Side-chain requirements of a minibinder against an Actinomycetes lysozyme

A site made largely of loops poses an awkward chemical problem. Its exposed backbone groups must trade water for suitably placed hydrogen-bond partners, while its nonpolar side chains must be covered without crowding. The site studied here, on a lysozyme from Actinomycetes, was of this kind, and it was approached with a 75-residue minibinder.

Target sequence: MIDPEGEHGVTLSHRETVTDWAAVRGADIRFASVTVTENTNWRDAAAERNLAGAQHVGIHTGARHYARPGAVHDQAEHFVRTASALGAFAPGSLAPALEVEAPSVDDRFIKAWIKHVRQAARVERVLVYAGLDCWTNRLRPDKWADSEVVLWLVRHNEIPGRPGWFHSRLGLHQHGFGAGLPGVDGPIAQDAVVYPFKLTDVLL

Starting binder sequence: MEYEKEVELLKKEEDGDELTIIFKLEDGEIVELRFRKNGSSVLLVDVEAENPDIDIFDVWVVMNMIMHKFLDKLR

Predicted complex (target, then binder):
């Protein structure tokens, strides 16, 4: 049996401070999901620096949008324009991600967001990022997930690759948030690819 | 991956939102998993095995192999 501690990544925004991306890569971090936009008009001030820094050292980078209730078309358009301008949809990037945490963001929002992003960015693969309570109590991914949608579980149980929640499309697990990663000042979220998915299954 | 052909599904039982799966590992160990269902997803709530030292990672890998065969049926 091969241990599912395979491919590891980080999730970050302007709130995290990466001081040395080469050290992050040297700690065997292979992908990075970077906050780019929230709602209809907010942009993460560190998005360009984080995407470029990780990409420079060979980390697969991708853009993430934080969803707010309502205006799904405007939110998706804002995300695609901003992320496209930063080169985030290039082949080999981590697939674009929708972060679902805010109350009242529901299956209808997610379905519409995925449809718009696929059309506007001309991509198929999309990641949907949510906590355990959200997956178990609020969302029904069967209403919108297809073979090119990958589910991303946020469950900080500190056991990489052992999510304890199962769906056929579950491919990513955020297992912790903490300090100590080389090249990062302070805490950062850490993620793992979930067996039987491979890193290539979450890239463009 | 080298996880294939190491398990035998013995029983799958659904009772409301509870799902029980019992399987046999290659060494003969019998493992029972209990889940709470929500549509096509399942939350693992209990693991029972004859060997109290069974590695939860082995159970998770085996569960993924079995669920890969049966997840389309859970959709």
């Amino acid at each position: 049996m091969i241990d599912p501690e395979g491919e590891h990544g980080v999730t970050l925004s302007h709130r995290e401070t990466v001081t040395d991306w080469a050290a992050v890569r040297g700690a065997d971090i292979r992908f990075a999901s970077v906050t780019v936009t929230e709602n209809t008009n907010w942009r993460d001030a560190a998005a360009e620096r984080n995407l470029a820094g990780a990409q420079h050292v060979g980390i697969h980078t991708g853009a993430r949008h934080y969803a707010r209730p309502g205006a799904v078309h405007d939110q998706a358009e804002h995300f695609v324009r901003t992320a496209s301008a930063l080169g985030a949809f290039a082949p080999g990037s981590l697939a674009p991600a929708l972060e679902v945490e805010a109350p009242s963001v529901d299956d209808r929002f997610i379905k519409a967001w995925i449809k718009h992003v696929r059309q506007a960015a001309r991509v198929e693969r999309v990641l949907v990022y949510a906590g355990l309570d959200c997956w178990t109590n609020r969302l029904r991914p069967d209403k919108w997930a297809d073979s090119e949608v990958v589910l991303w579980l946020v469950r900080h149980n500190e056991i990489p690759g052992r999510p304890g929640w199962f769906h056929s499309r579950l491919g990513l697990h955020q297992h912790g948030f903490g300090a100590g990663l080389p090249g990062v000042d302070g805490p950062i979220a850490q993620d793992a690819v979930v067996y039987p998915f491979k890193l290539t299954d979450v890239l463009l | 991956m080298e996880y294939e052909k190491e398990v035998e599904l013995l029983k799958k039982e659904e009772d409301g939102d509870e799902l029980t799966i019992i399987f046999k590992l290659e060494d003969g160990e019998i493992v029972e998993l209990r889940f709470r269902k929500n549509g096509s997803s399942v939350l693992l709530v209990d693991v029972e095995a004859e060997n109290p030292d069974i590695d939860i990672f082995d159970v998770w890998v085996v569960m993924n192999m079995i669920m890969h065969k049966f997840l389309d049926k859970l959709r």

In the starting model, the binder's fourth strand formed backbone hydrogen bonds with Gly164 and Phe166 of the target, while its helix lay against a surface that included the target's Arg162, Pro163, Val194 and Tyr195. All structures and all shifts in binding came from computation, not experiment. Each candidate was built on, and compared with, the best design so far, termed the incumbent, and its changes persisted only if it took over that role.

After p.Phe35Ala, predicted binding was essentially unchanged, and the incumbent stayed. The ring, on the binder's third strand, had rested against the target's Phe166, whereas alanine made no lasting contact. Binder Val61 gained contact with the target's Tyr195, and binder Tyr3 and Ser41 lost interactions. The ring appeared dispensable in this setting.

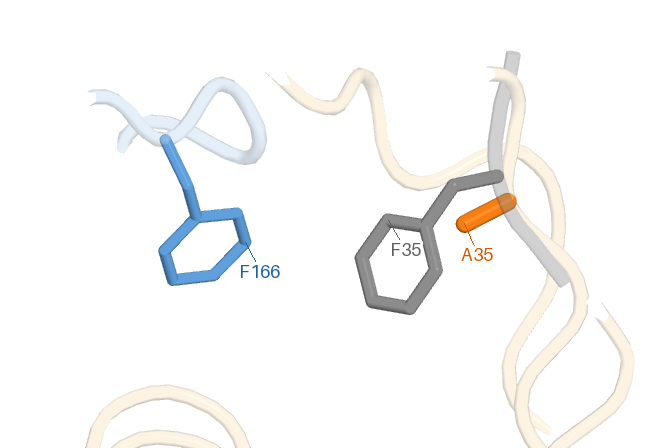
The p.Phe35Ala change beside target Phe166, with the old side chain in gray, the new one in orange and the target in blue. The close-ups each come from a single predicted structure, whose polar contacts are dashed; the description keeps to bonds found in a majority of the models.

The change p.Glu6Arg had no appreciable computed effect and was not kept. Glutamate, in a binder loop, had touched the target's Met1, and arginine found no steady partner. Tolerance of a charge reversal suggested that this contact contributed little.

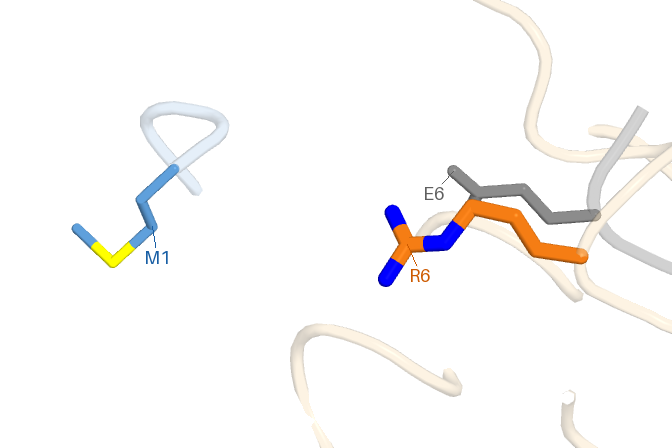
The p.Glu6Arg change with target Met1.

When p.Val42Ala/p.Val61Arg/p.Met67Leu/p.Leu71Phe was introduced, the complex was predicted to be tighter, and this candidate became the incumbent. Ala42 gave up valine's side-chain contact with the target's Phe166 but kept the backbone hydrogen bond. In a shifted pose, Leu67, Phe71 and the unchanged His68 of the helix all reached that ring, and Arg61 lay against the target's Tyr195, which valine had only grazed. A smaller strand residue may have let the helix close over Phe166, although no single change could be credited.

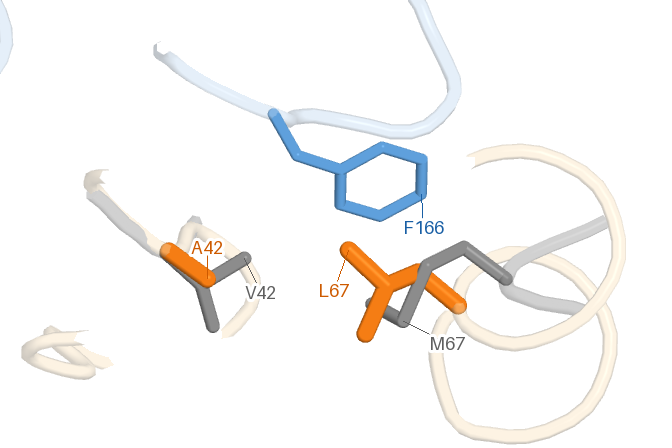
The p.Val42Ala and p.Met67Leu changes around target Phe166.

The predicted affinity of p.Leu43Arg/p.Leu44Phe/p.Met65Ala fell below the incumbent's, and the candidate could not be placed reliably on the target. On the binder strand, Leu43 had contacted the target's Leu132 and Trp165, and Leu44 had sat against Gly164; helical Met65 had only skimmed Tyr195. A charge on a nonpolar patch or a ring beside the paired backbone could each have been responsible.

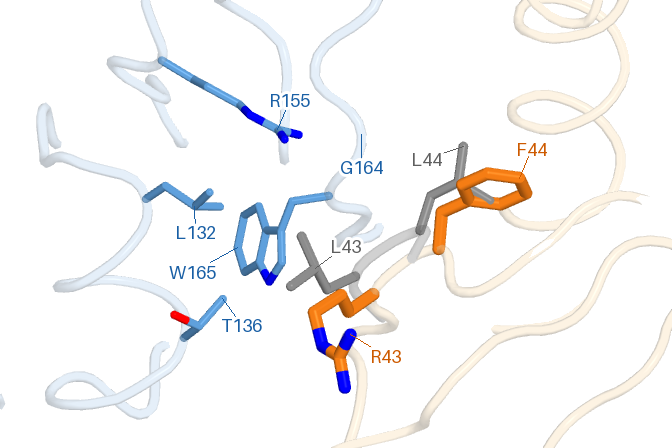
The p.Leu43Arg and p.Leu44Phe changes with target Leu132, Thr136, Arg155, Gly164 and Trp165.

Modelled binding after p.Leu44Ser/p.Asp55Glu/p.Leu74Pro/p.Arg75Phe was greatly reduced, and no dependable arrangement emerged. Serine removed the nonpolar side chain beside the target's Gly164. Proline, which lacks an amide hydrogen and strains helices, replaced a leucine whose backbone had hydrogen-bonded to the target's Arg169. Asp55 and Arg75 had made only marginal contacts, so the other changes were likelier causes.

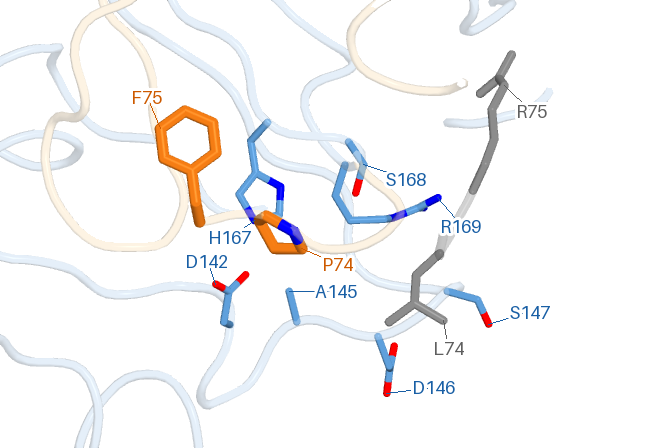
The p.Arg75Phe and p.Leu74Pro changes, laid onto the earlier design's pose, near target residues including His167, Ser168 and Arg169.

The combination p.Ser41Asp/p.Trp60Val/p.Arg75Val was computed to be strongly unfavorable, leaving the binder's position uncertain. Trp60 of the helix had spanned the target's Arg162, Pro163, Gly164 and Val194, an area too broad for valine. Aspartate also put a charge where loop residue Ser41 had met the target's Trp165 and His167. These possible costs could not be separated.

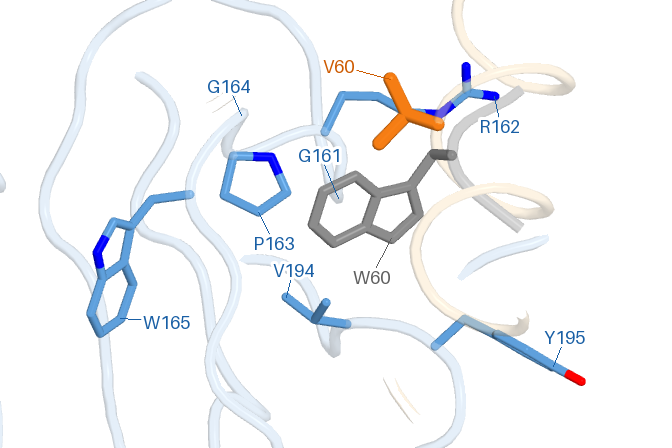
The p.Trp60Val change with target residues including Arg162, Pro163, Gly164 and Val194.

When p.Asp53Lys was introduced, the modelled complex was about as tight as before, and the incumbent remained. Neither residue at this loop position engaged the target steadily, which probably explained the indifference to charge.

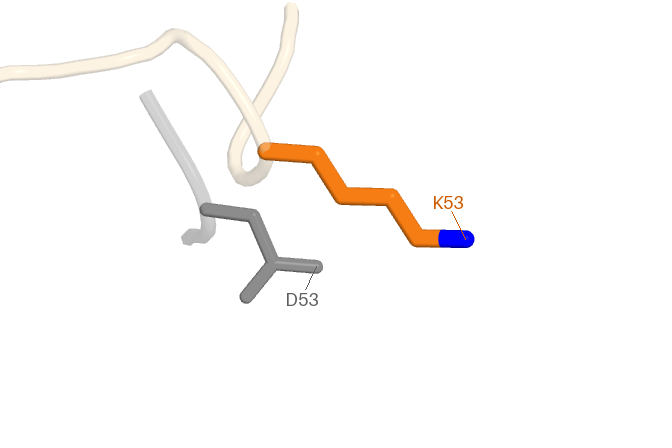
The p.Asp53Lys change, with no target residue close enough to be drawn.

The p.Leu43Thr/p.Phe57Gln/p.Asn64Val variant's predicted affinity sank below that of the incumbent. Threonine lost leucine's hold on the target's Leu132 and Trp165, merely brushing the area. On the helix, glutamine lost phenylalanine's contacts with the target's Asp3 and Arg162, and Val64 kept Tyr195 but no longer reached Phe166. Every change thinned the interface, so the cost may have been shared.

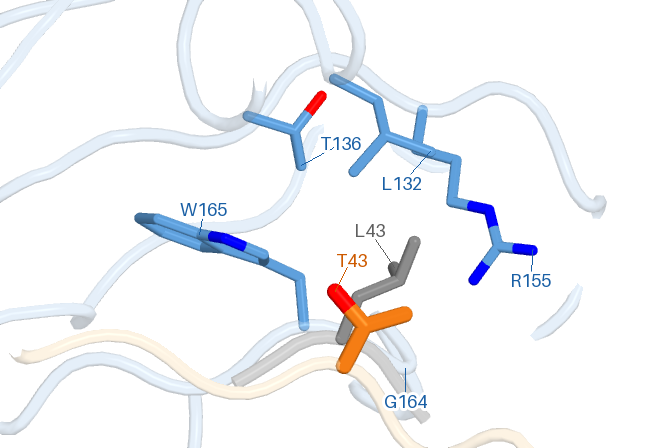
The p.Leu43Thr change with target Leu132, Thr136, Arg155, Gly164 and Trp165.

Predicted binding after p.Gly39Ala/p.Val47Leu/p.Ile56Leu was greatly improved, and all three changes were carried forward. The contacts did not explain the gain. Ala39 in the loop and Leu47 in the strand had no steady target partner, and helical Leu56 only grazed the target's Arg162, where isoleucine had engaged Ile159 and Arg162. The pose shifted, and hydrogen bonds to the target's Thr136 and Asp142 were lost. An effect on the binder's own fold was possible, since leucine suits helices better than isoleucine does.

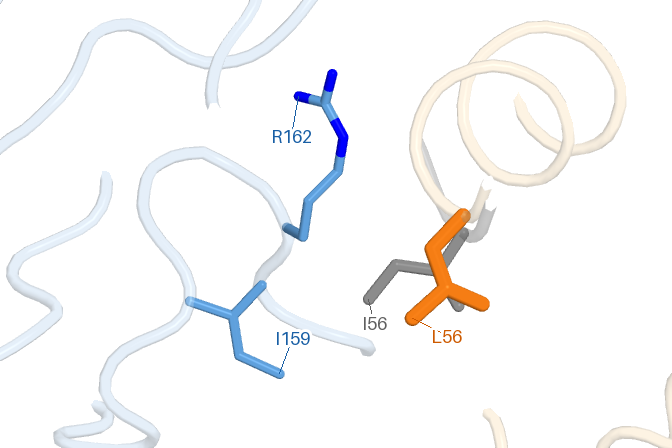
The p.Ile56Leu change with target Ile159 and Arg162.

The single change p.Leu44Tyr was strongly unfavorable in the prediction, and no reliable complex was obtained. Leucine had both hydrogen-bonded through its backbone to the target's Gly164 and nestled against it. Tyrosine has the same backbone groups, so its larger, rigid side chain presumably disturbed the close approach that strand pairing requires.

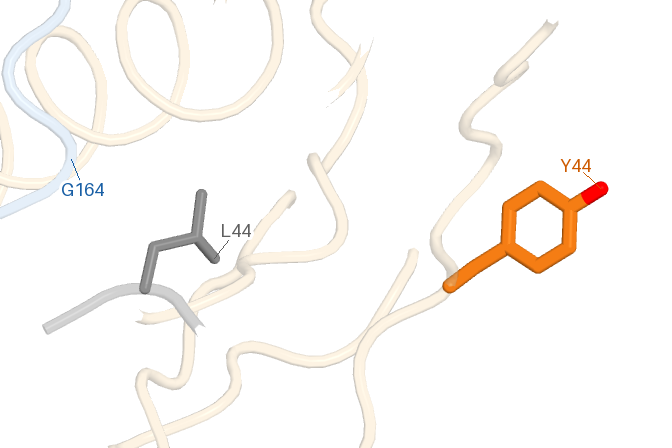
The p.Leu44Tyr change, laid onto the earlier design's pose, with target Gly164.

When p.Ala42Val/p.Phe57Lys/p.Leu67Ile was introduced, the complex was predicted to be far weaker, although Lys57 formed a salt bridge with the target's Asp3. Val42 regained side-chain contact with the target's Phe166, and Ile67 still touched it, but the pose moved. Binder Phe35, Trp60 and Met63 now met that ring while Asn64 and His68 left it, and Trp60 lost the target's Val194. New contacts, even an ion pair, apparently did not compensate for the altered fit.

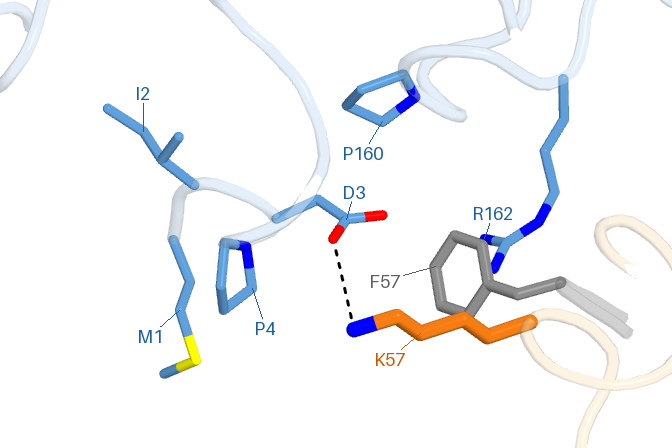
The p.Phe57Lys change with target residues including Ile2, Asp3, Pro4 and Arg162.

The expected affinity of p.Leu43Trp/p.Phe57Tyr/p.Arg61Lys/p.Phe71Gly fell far below the incumbent's, with no trustworthy placement. Glycine removed a ring that had covered the target's Phe166, and tryptophan added bulk where leucine had fitted against Leu132 and Trp165. The conservative changes at 57 and 61, which had faced the target's Ile2 and Arg162 and its Tyr195 respectively, could not be judged in this company.

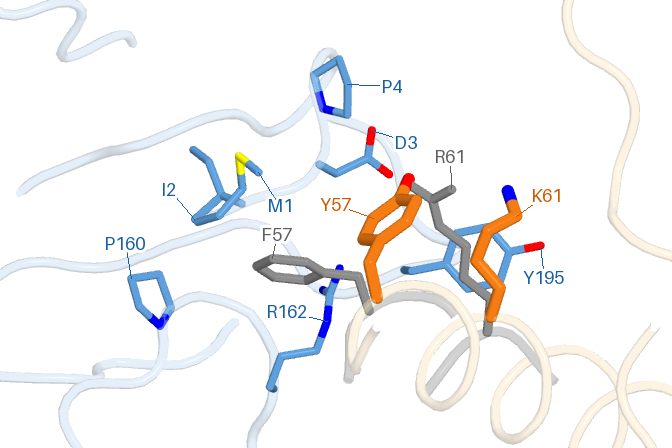
The p.Phe57Tyr and p.Arg61Lys changes, laid onto the earlier design's pose, with target residues including Ile2, Arg162 and Tyr195.

After p.Trp60Ala, computed binding was reduced. Alanine retained the target's Arg162 but not Pro163, Gly164 or Val194. Binder Asn64 also lost the target's Tyr195, though Phe57 gained Asp3. This isolated change suggested that the broad indole mattered as a cover for the loop surface, in keeping with the earlier valine-containing candidate.

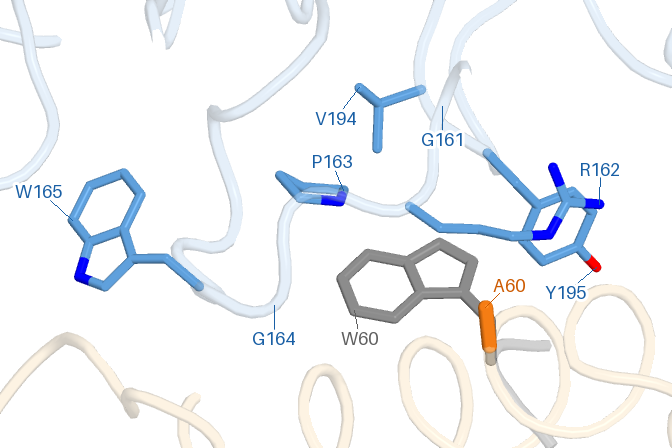
The p.Trp60Ala change with target residues including Arg162, Pro163, Gly164, Val194 and Tyr195.

The change p.Leu67Phe was predicted to be highly unfavorable. Phenylalanine touched the target's Phe166 as leucine had, but the neighboring binder residue His68 lost its contact with that ring. The space seemed to demand a particular shape, and the larger side chain probably crowded it.

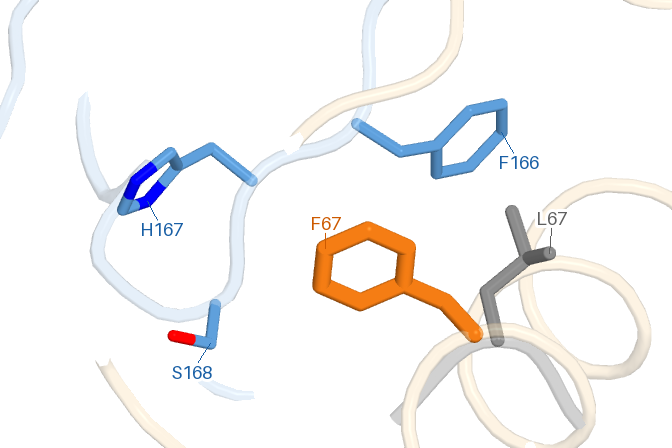
The p.Leu67Phe change with target Phe166, His167 and Ser168.

When p.Phe71Val was introduced, the modelled complex was much weaker. Valine did not reach the target's Phe166; binder His68 also left it, and Asn64 lost the target's Tyr195. Binder Phe35 and Trp60 met Phe166 instead, as they had in another weakened candidate. The ring at 71 therefore seemed to help hold the helix in its preferred position.

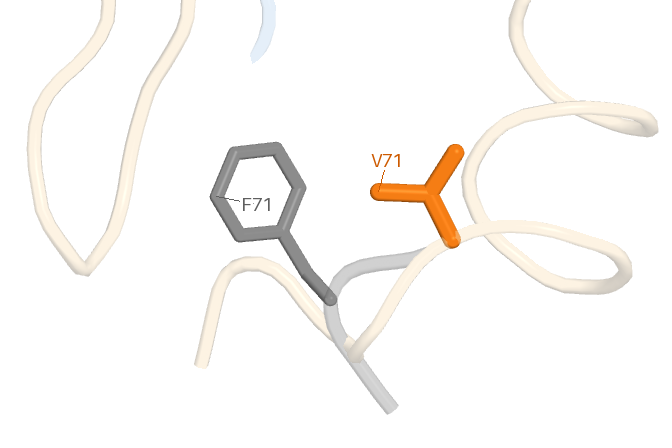
The p.Phe71Val change, with the old binder laid onto the new pose and no target residue close enough to be drawn.

The p.His68Met variant's predicted affinity rose above that of the incumbent, which it replaced. Methionine preserved histidine's contacts with the target's Phe166 and Ser168 and extended to Pro196, while binder Phe57 gained the target's Tyr195. A flexible, nonpolar chain probably suited the surface between the ring and the proline better than a polar imidazole.

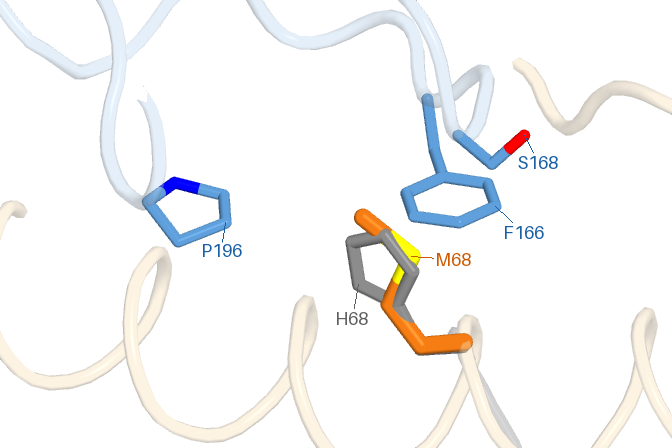
The p.His68Met change with target Phe166, Ser168 and Pro196.

Computed binding after p.Ser41Thr/p.Phe57Thr/p.Met65Val was reduced. Thr41 kept serine's contacts with the target's Trp165 and His167, and neither residue at 65 engaged the target steadily. Thr57, however, lost the ring's contacts with the target's Pro4 and Tyr195 and only skimmed Glu5 and Arg162. That was the most visible cost, although it was not isolated.

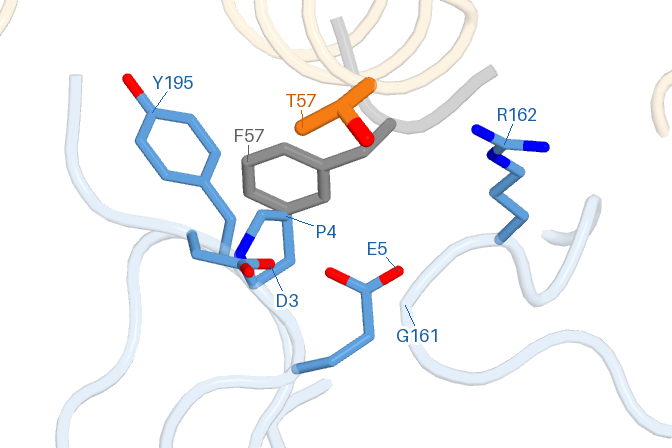
The p.Phe57Thr change with target residues including Pro4, Glu5, Arg162 and Tyr195.

The change p.Leu44Tyr, now made alongside Met68, was again computed to be strongly unfavorable. The leucine had still been paired with and resting on the target's Gly164, and its replacement again left the binder without a credible position. The altered helix evidently did not make room for tyrosine on the strand.

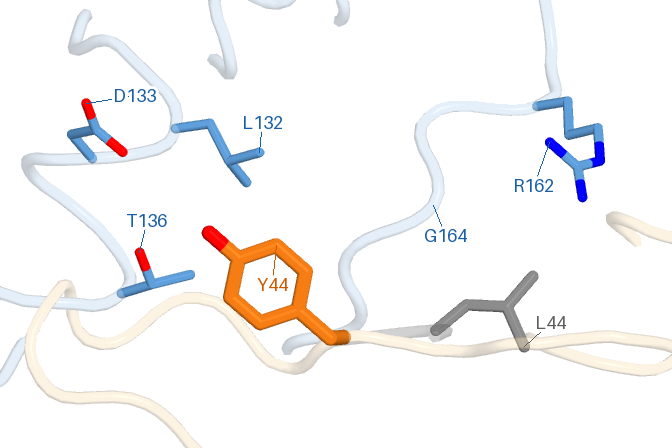
The p.Leu44Tyr change, laid onto the earlier design's pose, with target Leu132, Asp133, Thr136, Arg162 and Gly164.

The best design overall was thus the Met68 incumbent, which differed from the start by p.Gly39Ala/p.Val42Ala/p.Val47Leu/p.Ile56Leu/p.Val61Arg/p.Met67Leu/p.His68Met/p.Leu71Phe. It was predicted to bind far better than the starting design, and its interface was modelled with confidence.

Final binder sequence: MEYEKEVELLKKEEDGDELTIIFKLEDGEIVELRFRKNASSALLVDLEAENPDIDLFDVWRVMNMILMKFFDKLR

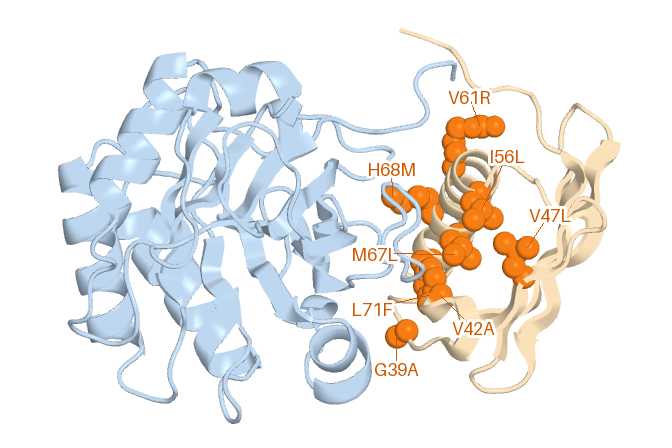
The whole final complex, with the target in pale blue, the binder in pale orange and side chains that differ from the start as orange spheres.

Taken together, the predictions favored a binder that paired a strand with the target's backbone at Gly164 and Phe166 and enclosed the Phe166 ring with a helix. On the strand they favored leucine at 44 and, from combined changes only, a small residue at 42 and leucine at 43 against the target's Leu132 and Trp165. Around Phe166 they favored leucine at 67, methionine at 68 and phenylalanine at 71. Tryptophan at 60 was preferred over the target's Pro163, Gly164 and Val194. With less certainty, Phe57, Arg61 and Asn64 suited the surface around the target's Tyr195, and Ala39, Leu47 and Leu56 helped as a group for reasons that remained unclear.

The predictions disfavored tyrosine at 44, phenylalanine at 67 and smaller side chains at 60 or 71, and no candidate that put a polar or charged residue at 43 or 57 matched its incumbent. Charge reversals at the peripheral positions 6 and 53 made little difference. Above all, the models favored nonpolar side chains of closely matched size beside an undisturbed backbone pairing.